Fitting a nanobody to a CBS domain protein

The surface this nanobody covers is mostly loop and helix, with exposed backbone, small hydrophobic patches and a scattering of acidic side chains. It belongs to a CBS domain-containing protein from Halobacteriales. All the structures and binding outcomes here are computed, and none has been measured.

The target sequence: MMDSPVTDLMTSPVRTTSPETPVTEAARVLTDHGIGSLVVGEERIEGIVTESDVVAGVAEGVALAETPVSALMSDPVVTIDPTASVRVAGERMGRNNVKKLPVARNGEAIGIVTTTDLARLVPKNAIRMTRQPEPDIEKGEFE

The starting nanobody: QVQLVESGGGLVQPGRSLRLSCAASGYLSNISNKAWYRQAPGKQRELVASITYSGRIVYADSVKGRFTISRDNGKNTVYLQMNSLKPEDTAVYYCNVNRIKYWGQGTQVTVSS

Residues are numbered sequentially along each chain, without an antibody scheme. At the start, the nanobody's framework lies against target residues 61 to 63, Pro68 and Ala71. Among its binding loops, CDR1 meets the target's Met73 backbone, CDR2 reaches Glu20, Glu46 and Asp75, and CDR3 covers the area around Asp53 and Leu72. Each candidate is made by mutating the template, the best nanobody so far.

The first candidate carries N33T in CDR1 and R56Y in CDR2. Should these be adopted, the target is predicted to be held far more weakly. In the template, Asn33 hydrogen-bonds to the target's Met73 backbone, while Arg56 rests on target Pro19 and forms salt bridges with Glu20 and Glu46. The candidate cannot be placed reliably. Losing a positive charge beside those glutamates is a plausible cause, but the mutations are not tested separately.

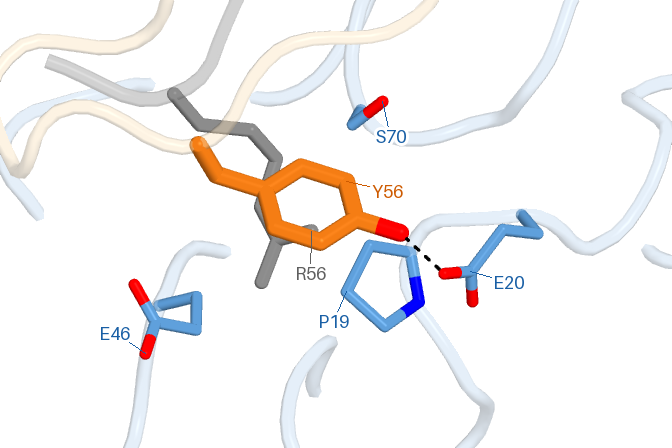
R56Y near target Pro19, Glu20 and Glu46, with the old side chain gray, the new one orange and target residues blue. Throughout, dashed lines are the polar contacts of just the one model drawn; the text goes by what most predictions agree on, which may be fewer bonds.

When V58Y in CDR2 and K101R in CDR3 are applied, predicted contact with the target strengthens. Val58 only grazes the target's Pro68 and Ser70, whereas tyrosine settles against Pro68, as aromatic rings often do with proline. Neither residue at 101 keeps a steady contact. Elsewhere, the binder's Asn33 gains a hydrogen bond to the target's Ala71 backbone, and its Thr52 loses one to Asp75. The tyrosine offers the more visible explanation, though it is not isolated. Both mutations enter the template.

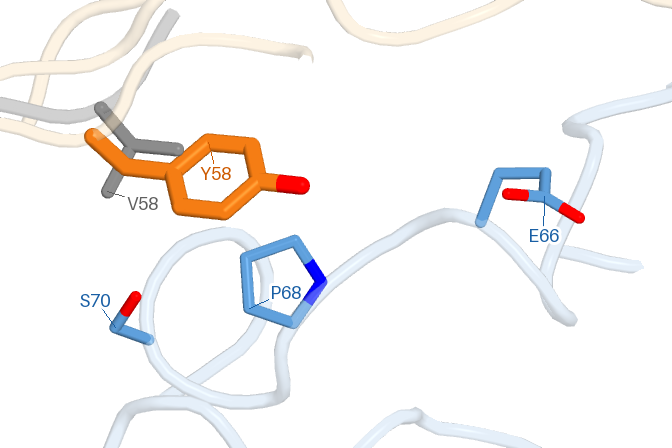
V58Y beside target Glu66, Pro68 and Ser70.

The N33R variant is predicted to bind far less strongly than the template. Asn33 now hydrogen-bonds to the backbone of target Ser70 and Ala71, and with arginine no dependable binding arrangement emerges. A position so close to the target's main chain probably lacks room for such a long, charged side chain.

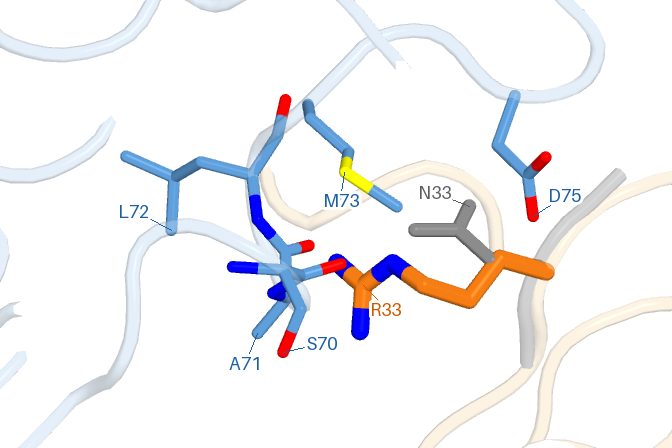
N33R laid onto the template's pose, near target Ser70, Ala71, Met73 and Asp75.

Should S32T in CDR1 and R99Y in CDR3 be adopted, a weaker hold is expected. Tyrosine lies along target residues 71 to 75 but cannot replace Arg99's salt bridge with target Asp53. Thr32 loses serine's faint touch on target Asp75. The binder's Asn33 also gives up its backbone partners and its Leu47 leaves target Ala71, suggesting that the new side chains disturb the nearby fit.

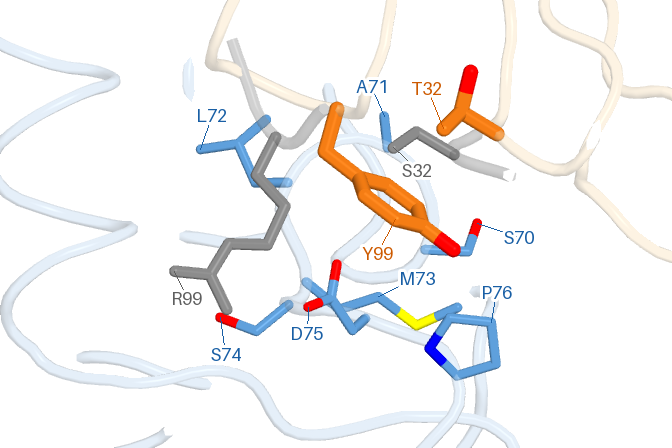
R99Y and S32T along the target stretch from Ser70 to Pro76.

When R99S is applied alone, modelled binding strengthens. Arginine spreads across target Asp53, Leu72, Met73 and Ser74, pairing its charge with Asp53. Serine gives up that salt bridge, stays against Leu72 and hydrogen-bonds to the backbone of Leu72 and Met73. A short polar side chain apparently suits this spot better, perhaps because it reaches the main chain with less bulk and flexibility to accommodate. Ser99 joins the template.

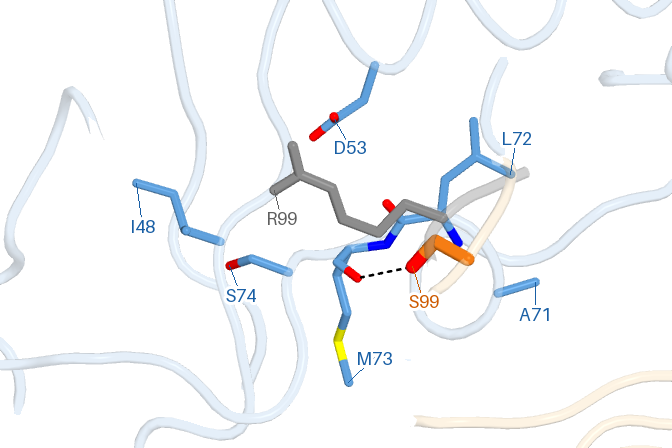
R99S among target Asp53, Leu72, Met73 and Ser74.

The variant with Y58N and S99N seems, in prediction, to bind less strongly than the template. Tyr58 by now both leans on target Pro68 and hydrogen-bonds to the Glu66 backbone, while asparagine hardly reaches Pro68. Asn99 keeps serine's contacts with target Leu72 but trades the Met73 hydrogen bond for one to Asp53. The binder's Gln44 also comes away from target Val62. Either mutation could be responsible.

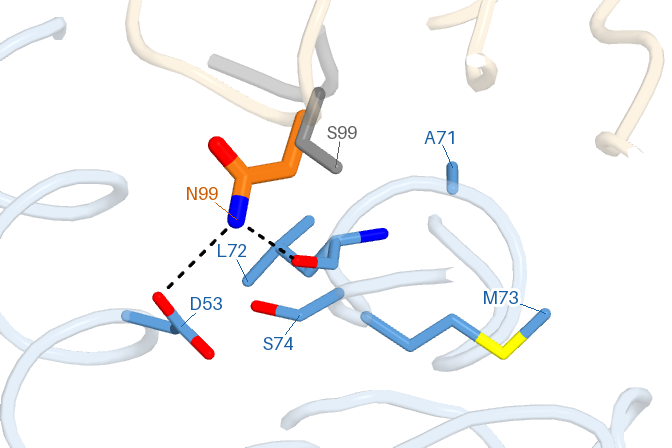
S99N near target Asp53, Leu72 and Met73.

Should S54T in CDR2 be adopted with S99R and R101K, the computed hold becomes far weaker. The nanobody shifts on the target, and Arg99 bonds to the backbone of target Pro76 in place of serine's links to Leu72 and Met73. The binder's Thr54 and Thr52 gain hydrogen bonds to target Asp75, and position 101 stays unengaged. However, framework Gln44 loses target Val62 and Ala63, and framework Arg45 loses its backbone bond to Gly61. The gains apparently do not make up for loosening the framework.

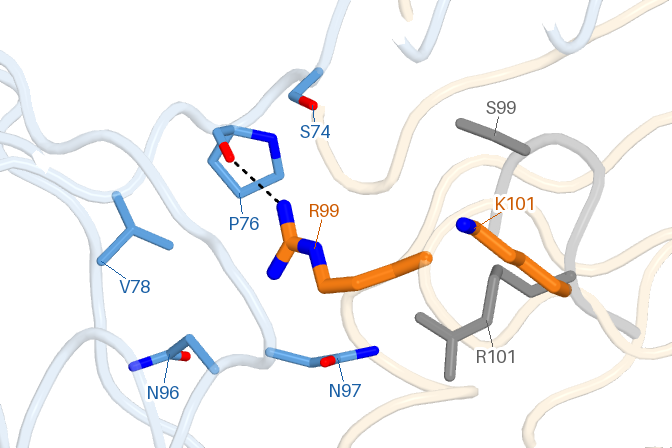
S99R and R101K, with the old binder laid onto the new pose, near target Ser74, Pro76 and Val78.

When S32G is applied, predicted binding persists about unchanged. Serine and glycine both merely skim target Asp75. The binder's Asn33 gains a backbone hydrogen bond with Asp75 and its Leu47 meets target Thr67, while its Ser99 loses the Met73 bond and close packing with Leu72. These changes may cancel, and the template stays as it is.

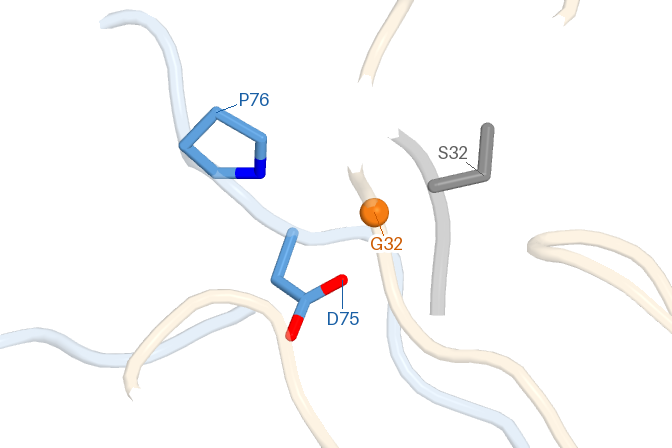
S32G beside target Asp75 and Pro76.

A variant with one mutation in each loop, I31F, Y53R and R101Y, is expected to bind about as strongly as the template. Position 31 remains at the fringe. Arg53 keeps the backbone hydrogen bond with target Asp75 and the contact with Pro76. Tyr101, unlike the arginine it replaces, hydrogen-bonds to target Asp53 and rests against Ala56, but the binder's Ser99 loses its Met73 bond. New contacts need not add up to a gain, and these mutations are not kept.

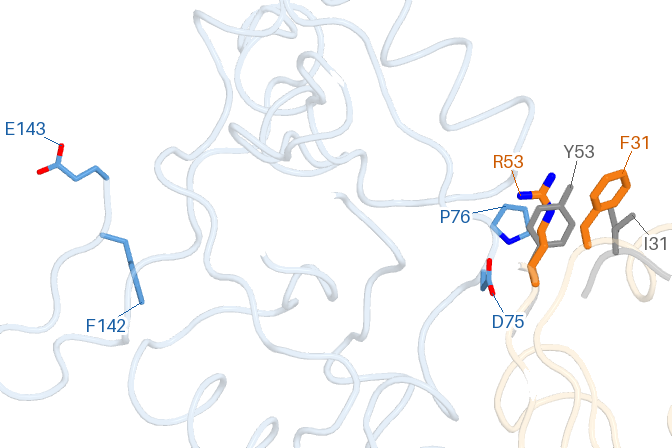
Y53R and I31F with target Asp75, Pro76, Phe142 and Glu143.

Should N33T be adopted alone, the target is predicted to be held about equally tightly. In this template Asn33 only brushes the target. Threonine makes backbone and side-chain hydrogen bonds with target Asp75, while the binder's Ser99 again loses its Met73 bond. The template is unchanged, but the result points to R56Y as the likelier problem in the first candidate, allowing for the different background.

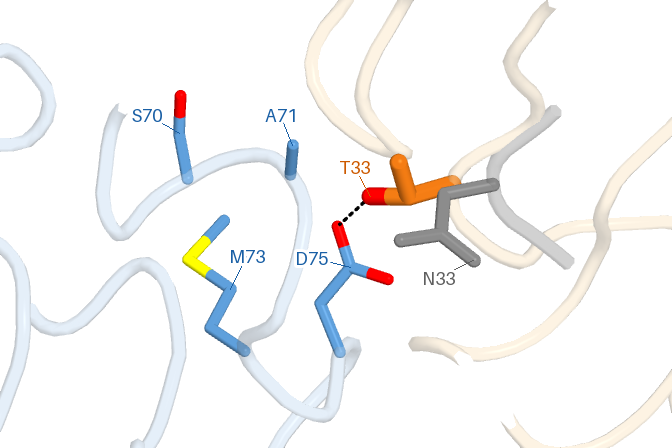
N33T near target Ser70, Ala71, Met73 and Asp75.

When Y53T and Y58E are applied in CDR2, computed binding stays much the same. Thr53 leaves target Pro76 but keeps the backbone bond with Asp75 and adds a side-chain one. Glu58 still lies against target Pro68, though it loses the Glu66 bond and brings its negative charge near target Glu20. A gain at one position may offset a cost at the other. Neither is carried forward.

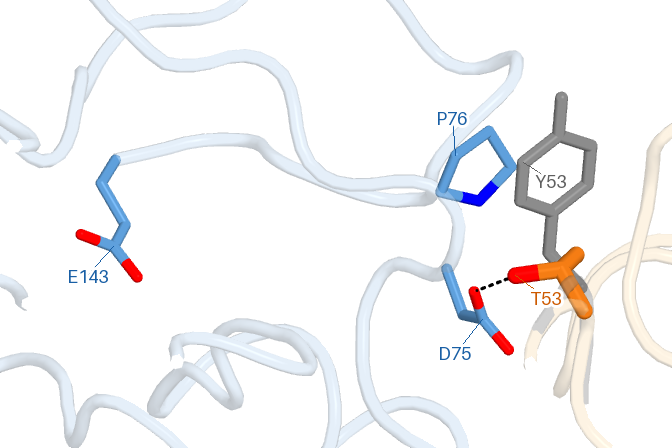
Y53T with target Asp75, Pro76 and Glu143.

The Y58F and S99R variant is modelled as binding less strongly than the template. Phenylalanine keeps the contact with target Pro68 but has no hydroxyl to offer the Glu66 backbone. Arg99 recovers its salt bridge with target Asp53 at the expense of serine's backbone bonds, and framework Gln44 leaves target Val62. This agrees with the earlier preference for serine at 99, although the missing hydroxyl may also matter.

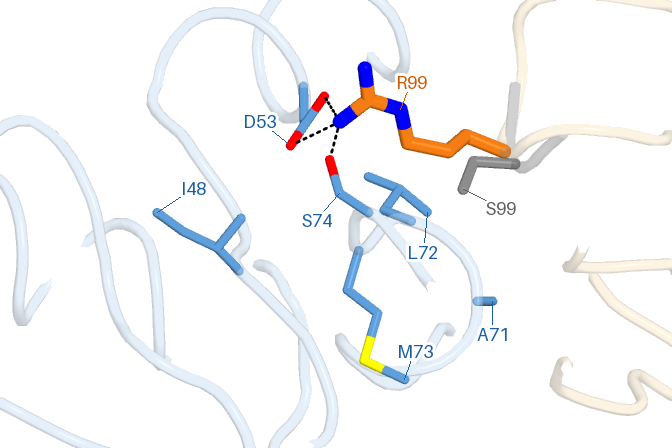
S99R among target Asp53, Leu72, Met73 and Ser74.

Should S32G, N33T and K34M be adopted together in CDR1, the target is expected to be held more tightly. Where Asn33 makes only glancing contact, Thr33 hydrogen-bonds to target Asp75 and also to the Ser70 backbone. Gly32 stays peripheral, and neither lysine nor methionine at 34 steadily touches the target. The binder's Arg101 gains a hydrogen bond to target Ser52 as its Ser99 loses the one to Met73. Since S32G and N33T each make little difference alone, Met34 or the combination may reshape the loop. All three enter the template.

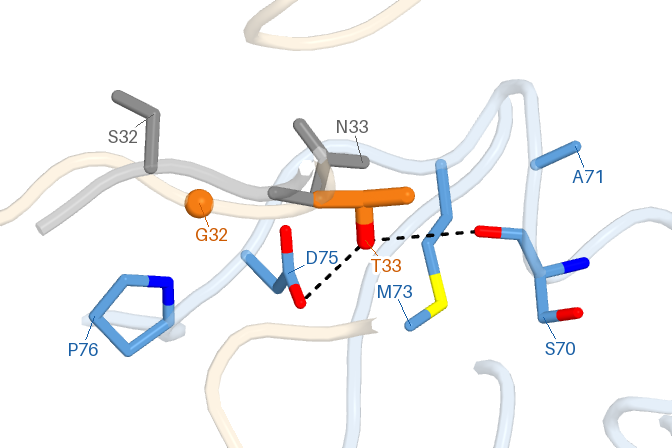
N33T and S32G near target Ser70, Met73, Asp75 and Pro76.

When N96D and N98R are applied in CDR3, predicted contact weakens sharply. The template's Asn96 and Asn98 lightly touch target Ala71 and Asp75 respectively, yet the candidate has no trustworthy placement. Such faint contacts do not explain the loss, though the new charges might upset the loop's shape.

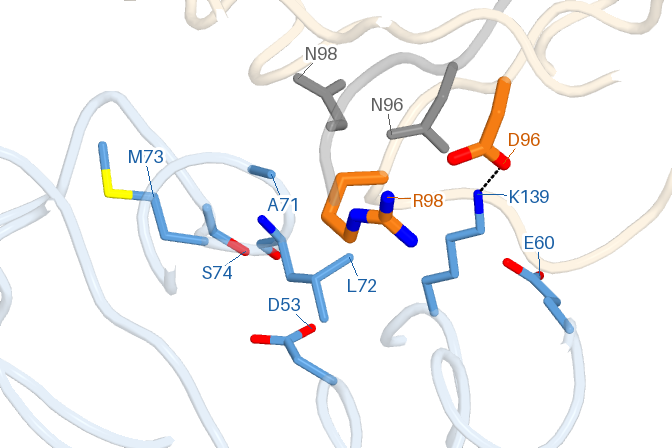
N98R and N96D with target Asp53, Glu60, Ala71 and Leu72.

The variant with S50R and R56K in CDR2 is computed to bind far less strongly than the template. Ser50 scarcely meets target Ala71, whereas arginine presses against it and hydrogen-bonds to Ser70. Lys56 keeps the salt bridge with target Glu46 but loses Glu20 and Pro19. The binder's Thr33 loses its backbone-mediated bonds with Ser70 and Asp75, and its Leu47 leaves Ala71. Crowding at 50 and lysine's narrower reach at 56 could both contribute.

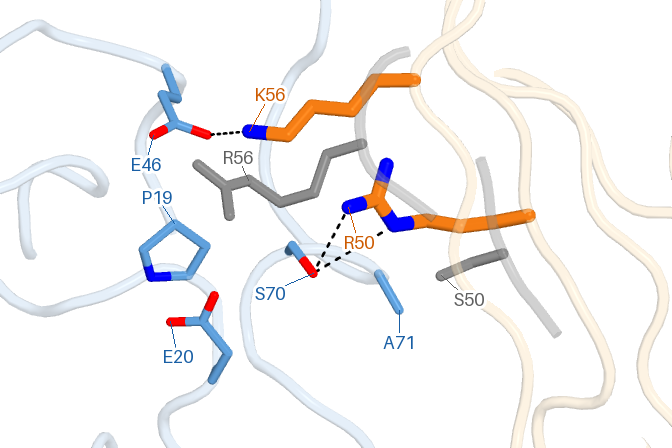
R56K and S50R near target Pro19, Glu20, Glu46, Ser70 and Ala71.

Should Y53F be adopted, the modelled hold is about equally tight. Phenylalanine preserves both the backbone bond with target Asp75 and the packing against Pro76, so the hydroxyl seems dispensable here. The template keeps its tyrosine.

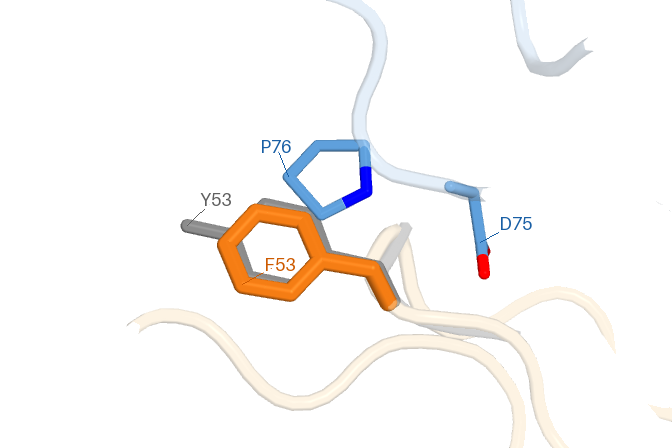
Y53F beside target Asp75 and Pro76.

The best design overall carries S32G, N33T, K34M, V58Y, R99S and K101R. It is predicted to bind far better than the starting nanobody, and its interface is modelled with confidence.

Its sequence: QVQLVESGGGLVQPGRSLRLSCAASGYLSNIGTMAWYRQAPGKQRELVASITYSGRIYYADSVKGRFTISRDNGKNTVYLQMNSLKPEDTAVYYCNVNSIRYWGQGTQVTVSS

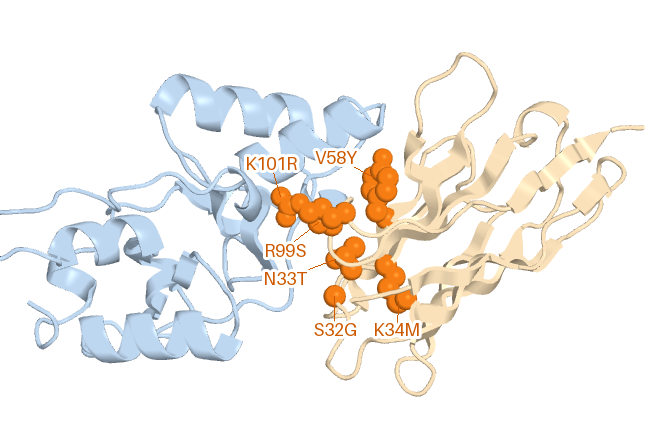
The whole final complex, with the target pale blue, the binder pale orange and side chains that differ from the start as orange spheres.

Against this target, the predictions favor small hydroxyl side chains facing the stretch from Ser70 to Asp75. Serine at binder position 99 is the only mutation that helps on its own, while threonine at 33 belongs to an improved loop with Gly32 and Met34. In CDR2, they favor Arg56 spanning target Glu20 and Glu46, and Tyr58 against target Pro68 and the Glu66 backbone. Binder position 53 is more forgiving, probably because its bond with target Asp75 runs through the backbone.

The rest of the modelled interface mixes hydrophobic and charged contacts. The binder's Ile100 covers target Ala56, Gly57 and Leu72, and its Arg101 reaches target Ser52 and Asp53. Framework Tyr37, Gln44, Arg45 and Trp103 grip target residues 60 to 63, with framework Leu47 on target Pro68 and Ala71.

The predictions argue against arginine at binder positions 33 and 99. Less certainly, since the mutations come in pairs, they also argue against replacing Arg56, adding bulk at 50, or putting charges at 96 and 98. Acidic as this surface is, they favor positive charge only where it has room to reach a carboxylate, and short polar side chains where the binder runs close to the target's backbone.